# Redesigning a minibinder against a VOC domain-containing protein

The target was a VOC domain-containing protein from Pseudomonadota.

Target sequence: MHHILAAALCGAAPAAWLGGSVEAQAQTPSAPAAASRGAVIGAAVHVADLSKSLKFYRDALGMRVMAQFNPPSSADKSRPDTVLNFGNGPADTMLMLLGDREAGGPRKIEHGFGFARVVLRLPNLALVNESLRAHGFPAGEIKGAHGTVTLMMLTDPDGYTVEIIQG

Starting binder: SAAEDFAPIVDVDPEKNKVTVTFNRKSGAPPPTDEEKAFHLAGIKANLIVIVERYLEASGEPDVELDYDNVEIEVVDGED

Predicted structure:
């Protein structure tokens, strides 16, 4: 990763007018970014075994741990809530993995009709399948849908459906 | 791979209006670089409200709010 410190933006470190890059949002005529229609910034799912979930999302699929936290009331510090993203930028859409902190351990996760799937984009599904196998997970069936779209459906360690679209 | 050898841990102290970010590393691993810290801090700051609200909810304090205009963010180096 090259952290070009887009600072190159401010590259010259001029002081007075530099507010341009510092107040980039305020100075730009593209107020549409400031008046955007909103964003889905993430999703959260409960997980029964964080270590296994990280083996799936981080190790096999290449997501990064952006942050973790253990609230003071948590008796089990081995299951922090975990924020993942792909690390393309600091504000990338996040997937949060939330531990169940009930006494007696995590509850079994039940799946009803309502929530369908998480959808991810990754560049090479054949390589994803090699990585899945290397980490002890079943490979997905790579399919074409509507001609040129390449995708597969995976099941994560807790039974959540994960659709991977190649792109 | 080696890039994931540390985990930034977030803690919230609403009485002090403070968020502490600890860069934990495995024993024997190199300390995180300034660039690595900056990247994680930017991500935590970009999502700070969601992270703090989840932290406080999980702490049994869902109605507590921080003053985000004046929040102190402290960075600490830690170890596993």
């Amino acid at each position: 990763m090259h952290h070009i410190l887009a600072a190159a933006l401010c590259g010259a470190a001029p002081a007075a007018w530099l507010g341009g890059s510092v107040e980039a949002q305020a100075q730009t005529p593209s107020a549409p970014a400031a008046a955007s229609r909103g964003a889905v910034i993430g999703a959260a799912v409960h997980v029964a075994d964080l270590s296994k979930s990280l083996k799936f999302y981080r190790d096999a699929l290449g997501m990064r741990v952006m942050a973790q936290f253990n609230p003071p009331s948590s008796a089990d510090k081995s299951r922090p809530d975990t924020v993942l993203n792909f690390g393309n930028g600091p504000a990338d859409t996040m997937l949060m993995l939330l531990g169940d902190r009930e006494a007696g351990g995590p509850r079994k996760i039940e799946h009803g009709f309502g929530f369908a799937r998480v959808v991810l984009r990754l560049p090479n599904l054949a390589l994803v399948n090699e990585s899945l196998r290397a980490h002890g997970f079943p490979a997905g069936e790579i399919k074409g849908a509507h001609g040129t779209v390449t995708l597969m459906m995976l099941t994560d360690p807790d039974g959540y459906t994960v659709e991977i679209i190649q792109g | 791979s080696a890039a994931e050898d540390f985990a930034p841990i977030v803690d919230v102290d609403p009485e002090k209006n403070k968020v502490t970010v600890t860069f934990n590393r495995k024993s024997g691993a190199p300390p995180p670089t300034d660039e690595e810290k900056a990247f994680h801090l930017a991500g935590i700051k970009a999502n700070l409200i969601v992270i703090v609200e989840r932290y406080l909810e999980a702490s049994g304090e869902p109605d507590v709010e921080l003053d985000y205009d004046n929040v102190e963010i402290e960075v600490v180096d830690g170890e596993d």

All structures and binding changes here came from a computational model judging predicted interfaces, not from measurements.

## 1. His40Tyr and Val50Phe

In our computational screen, His40Tyr with Val50Phe was predicted to weaken binding. In the starting binder, both residues sat on the first helix: His40 hydrogen-bonded to the backbone of the target's Met66, and Val50 rested against its Met94. The variant could not be placed reliably. Either larger ring may have crowded the interface, and neither was kept.

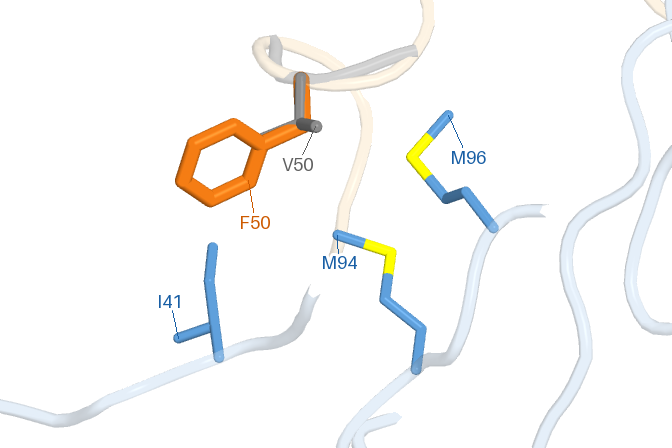
Val50Phe laid onto the earlier design's pose, with the old side chain gray, the new one orange and target Ile41, Met94 and Met96 blue. Each close-up shows one of several predicted models, with close polar atoms joined by dashes; the text follows the consensus of the predictions, so the two can differ.

## 2. Ala42Glu and Asn47Tyr

Ala42Glu and Asn47Tyr together seemed to help predicted binding greatly. Glu42 leaned on the target's Pro90, as alanine had. Further along the helix, Asn47 had touched only target Met94, whereas Tyr47 also reached Val83 and Ala91 and hydrogen-bonded to Asn85 and the Asp92 backbone. A greasy ring with a polar tip plausibly suited this mixed patch, though it was not tested alone. This variant became the current lead.

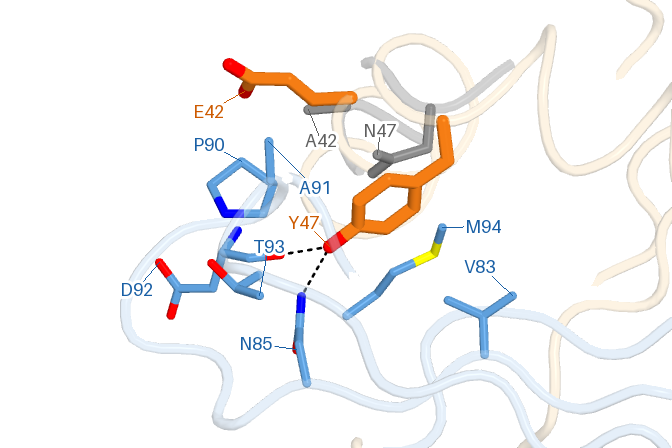
Asn47Tyr and Ala42Glu with target Val83, Asn85, Pro90, Asp92 and Met94.

## 3. Ala3Trp and Phe39Met

Ala3Trp with Phe39Met: predicted binding deteriorated versus the current lead. Trp3, in the binder's N-terminal loop, found new contacts around target Gln68 and Phe69. But on the helix, Phe39 had spanned target Arg64, Met66, Gly87, Gly89 and Pro90, and methionine held only the last two. Binder Tyr47 also lost its bond to target Asn85. Giving up the broad, flat ring may have cost more than tryptophan added.

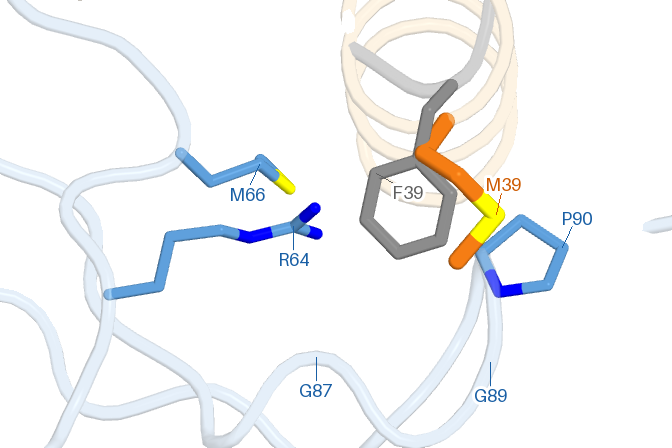
Phe39Met with target Arg64, Met66, Gly87, Gly89 and Pro90.

## 4. Val10Gly and Ala58Pro

When we introduced Val10Gly and Ala58Pro, the prediction was much looser binding, with no dependable pose. Val10, on the binder's first strand, had paired backbone to backbone with target Gln68, while Ala58 on the helix had touched target Pro71. Glycine makes strands floppier and proline can disrupt helices, so either could have been responsible.

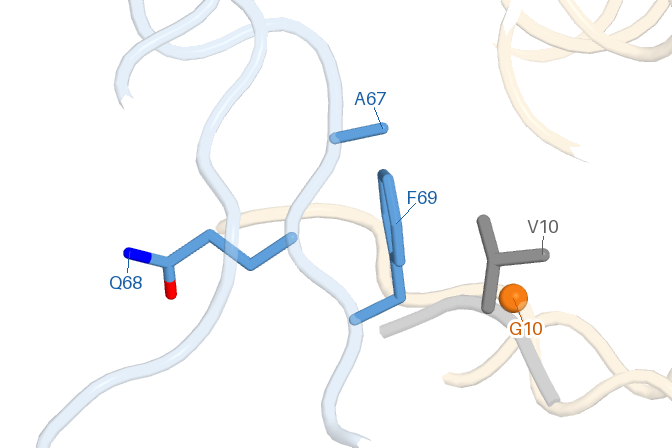
Val10Gly laid onto the earlier design's pose, beside target Ala67, Gln68 and Phe69.

## 5. Ala3Leu, Ala46His, Ala58Thr and Ser59Ala

The model said Ala3Leu, Ala46His, Ala58Thr and Ser59Ala jointly strengthened the interface. Leu3 and His46 settled against target Arg64 and Ala91, respectively, which the alanines had only grazed. Positions 58 and 59 stayed on target Pro71, and Thr58 added a hydrogen bond to target Arg101. Modest gains around the rim probably added up, and all four changes entered the current lead.

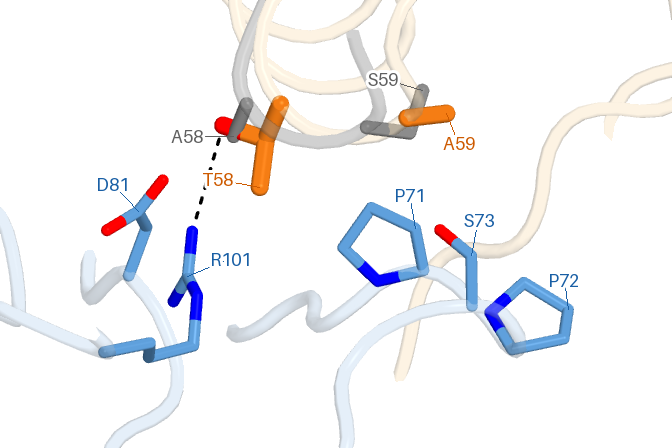
Ala58Thr and Ser59Ala with target Pro71, Pro72, Ser73, Asp81 and Arg101.

## 6. Ala7Val, Val10Asp and Phe39Leu

With Ala7Val, Val10Asp and Phe39Leu introduced, computed affinity fell sharply, and the complex had no trustworthy structure. Ala7 had merely brushed target Gln68, making the other changes likelier causes. Aspartate is a poor strand former and may have upset Val10's backbone pairing, while leucine lacked Phe39's wide aromatic face.

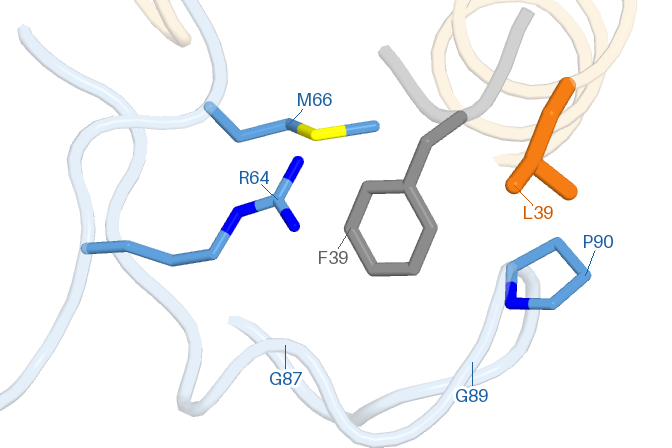
Phe39Leu with target Arg64, Met66, Gly87, Gly89 and Pro90.

## 7. Leu3Glu and Pro8Val

Our screen predicted that Leu3Glu with Pro8Val would strengthen binding. Glu3 turned a simple contact with target Arg64 into a salt bridge. Val8 kept the backbone bond to target Gln68 and packed against Ala67 instead of Met66. Complementary charge and a residue comfortable in a strand could both have helped, and the pair joined the current lead.

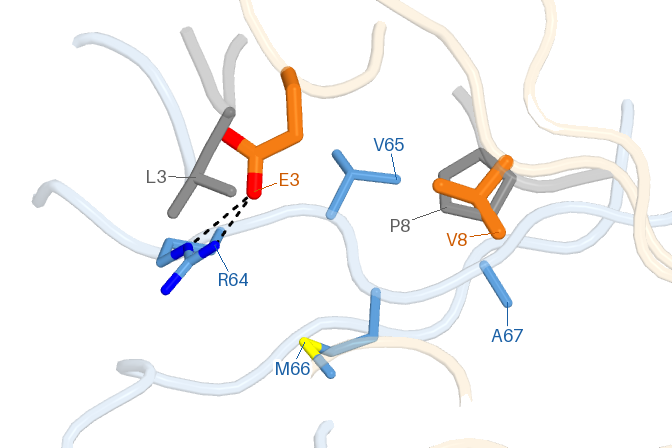
Pro8Val and Leu3Glu with target Arg64, Val65, Met66 and Ala67.

## 8. Glu42Asp and Tyr55Arg

Glu42Asp plus Tyr55Arg appeared to hurt modelled binding. Asp42 still touched target Pro90. Tyr55 had lain against target Phe69 and Pro71; arginine kept Phe69 and reached Pro72 and the Asn70 backbone, but left Pro71. So did binder Thr58 and Ala59, and the Glu3 salt bridge disappeared. The tyrosine ring may have been seating this end of the helix.

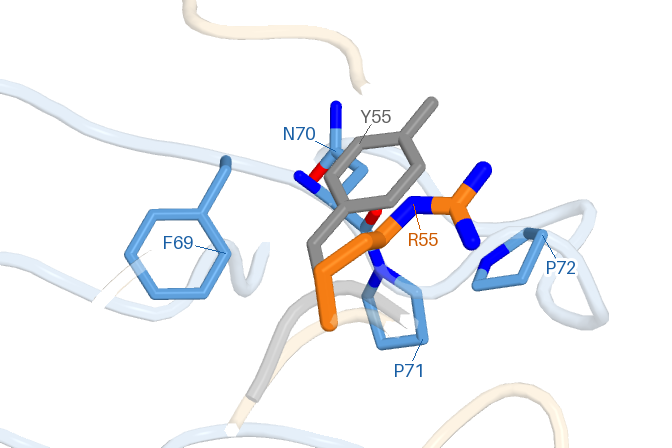
Tyr55Arg with target Phe69, Asn70, Pro71 and Pro72.

## 9. Ala7Glu and His40Tyr

Ala7Glu with His40Tyr: predicted binding held about steady, and the current lead stayed. Position 7 had no lasting target contact either way. Tyr40 gave up histidine's bond to the target's Met66 backbone but lay against both Arg64 and Met66, perhaps an even trade. That tolerance cast suspicion on Phe50 in the first variant, although the surrounding sequence had since changed.

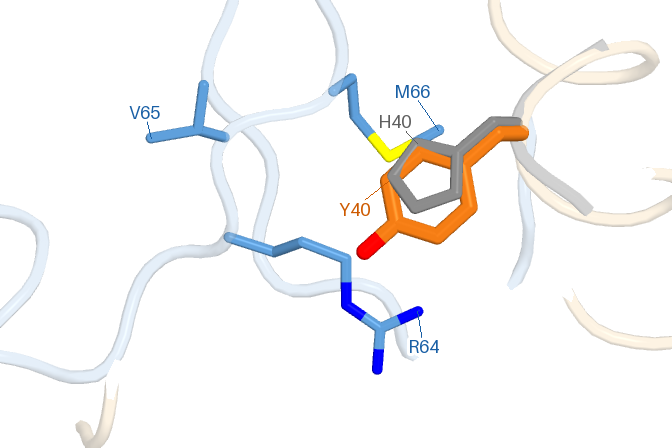
His40Tyr with target Arg64, Val65 and Met66.

## 10. Val8His and Arg54Tyr

On introducing Val8His and Arg54Tyr, we saw far looser predicted binding and no credible pose. Arg54, on the helix, had packed against target Phe69 and Leu98 and formed a salt bridge with Asp81, despite the like charge of Arg101 nearby. Tyrosine could not supply that charge. Histidine might also have fitted poorly where Val8 met target Ala67.

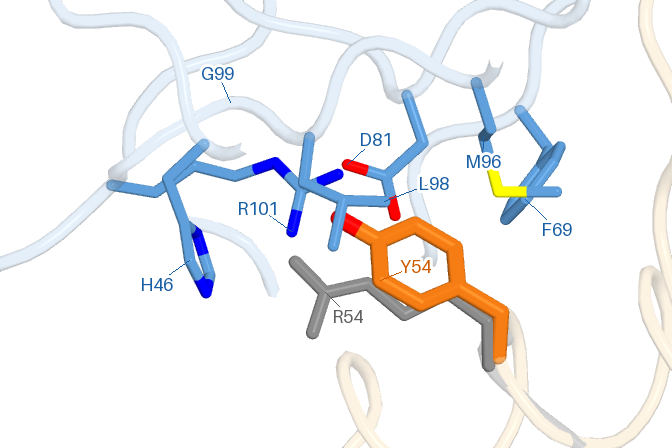
Arg54Tyr laid onto the earlier design's pose, with target Phe69, Asp81, Met96, Leu98 and Arg101.

## 11. Glu3Tyr, Ile44Pro and Ala59Leu

According to the model, Glu3Tyr, Ile44Pro and Ala59Leu badly weakened the interface, leaving its geometry uncertain. Tyrosine removed the charge that had paired with target Arg64, proline replaced a helix residue resting on target Ala67, and leucine added bulk beside target Pro71. Any of these could have contributed.

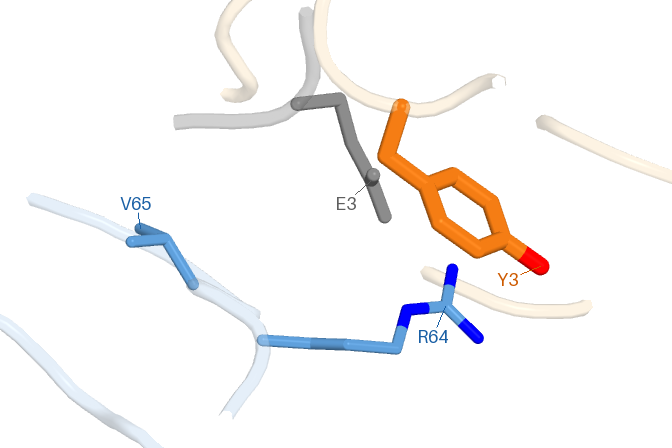
Glu3Tyr laid onto the earlier design's pose, near target Arg64 and Val65.

## 12. Ala2Glu, Glu42Asp, Arg54Tyr and Ala59Ile

With Ala2Glu, Glu42Asp, Arg54Tyr and Ala59Ile in place, expected affinity dropped steeply, again without a reliable pose. Ala2 had hardly engaged the target, and Asp42 had previously preserved its contact. Suspicion therefore fell on the repeated loss of Arg54's salt bridge and the repeated enlargement of Ala59, though neither was isolated.

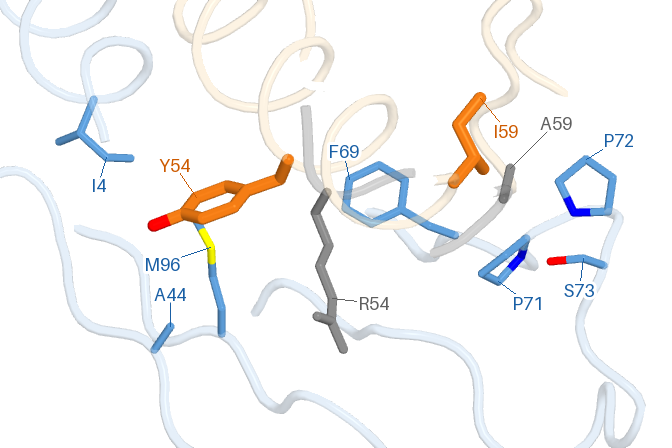
Arg54Tyr and Ala59Ile with target Phe69, Pro71, Pro72, Ser73 and Met96.

## 13. Ser1Tyr and Phe39Leu

In the screen, Ser1Tyr with Phe39Leu was predicted to weaken binding. The binder shifted: its previously uninvolved first residue now touched target Arg64, and its Glu4 took over Glu3's salt bridge. Leu39 retained target Arg64 and Gly87 but lost Met66, Gly89 and Pro90. Like methionine, leucine apparently could not cover phenylalanine's footprint.

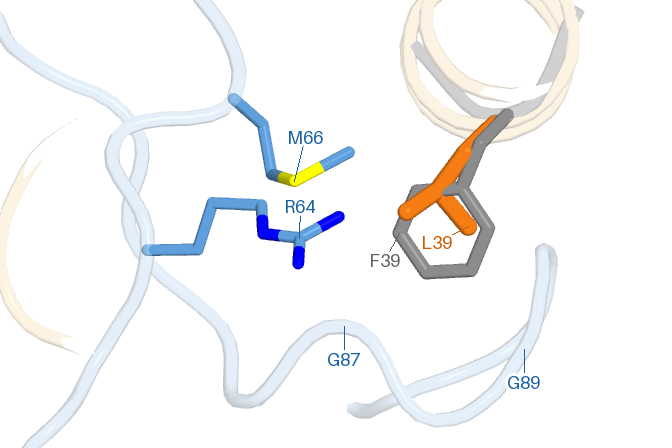
Phe39Leu with the old binder laid onto the new pose, beside target Arg64, Met66, Gly87 and Gly89.

## 14. His40Tyr, Ile49Pro and Tyr68Leu

His40Tyr, Ile49Pro and Tyr68Leu together seemed to help predicted binding. Tyr40 again replaced histidine's backbone bond with packing against target Arg64 and Met66, and this time it also hydrogen-bonded to Arg64. Binder positions 49, in the helix, and 68, in a loop, made no persistent target contact before or after. Since Tyr40 had been part of a neutral variant earlier, the contacts did not fully explain the gain. All three changes went into the current lead.

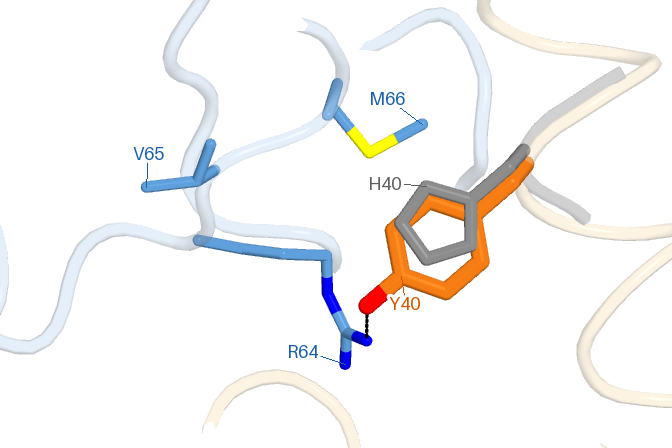
His40Tyr with target Arg64, Val65 and Met66.

## 15. Tyr40Trp and Ile44Tyr

Tyr40Trp with Ile44Tyr: predicted binding deteriorated greatly versus the current lead. Trp40 added contact with target Val65 but lost the hydrogen bond to Arg64, while Tyr44 stayed on target Ala67. The binder moved, its Val10 unpaired from target Gln68, and its Phe39 slipped off target Arg64 and Met66. The larger rings probably pried the surfaces apart.

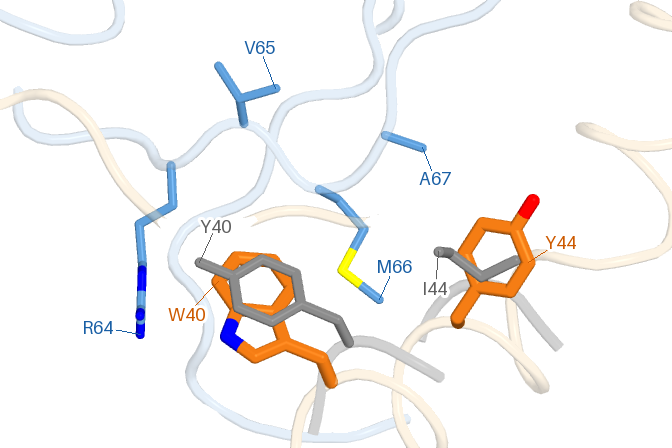
Tyr40Trp and Ile44Tyr with target Arg64, Val65, Met66 and Ala67.

## What the target wanted from a binder

Variant 14 was the best overall, with a confidently modelled interface and much better predicted binding than the start.

Final binder: SAEEDFAVIVDVDPEKNKVTVTFNRKSGAPPPTDEEKAFYLEGIKHYLPVIVERYLETAGEPDVELDLDNVEIEVVDGED

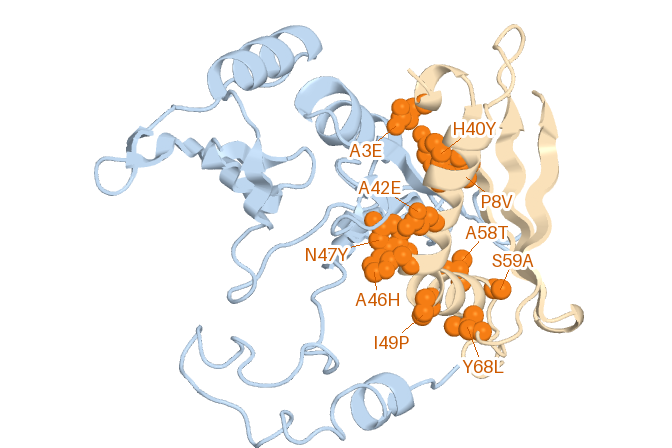
The final complex, with the target pale blue, the binder pale orange and side chains that differ from the start as orange spheres.

The predictions favored a binder strand paired with target Gln68, using strand-friendly valines at positions 8 and 10. Along the binder's helix, they favored aromatics in specific places: Phe39 across the target surface from Arg64 to Pro90, Tyr47 where it could both pack and hydrogen-bond around Val83, Asn85 and Met94, and Tyr55 on Phe69 and Pro71. Position 40 accepted histidine or tyrosine.

The preferred polar partners were binder Arg54 for target Asp81 and binder Thr58 for target Arg101. Binder Glu3 also suited target Arg64, although the final model showed only packing there.

Most changes came in groups, so the warnings remain inferences. The predictions disfavored removing the rings at binder positions 39 and 55, losing the charge at 54, putting glycine or aspartate at 10, and adding bulk at 44, 50 or 59 or tryptophan at 40. Proline was tolerated at 49, away from the target, but variants carrying it at contact positions 44 or 58 fared poorly.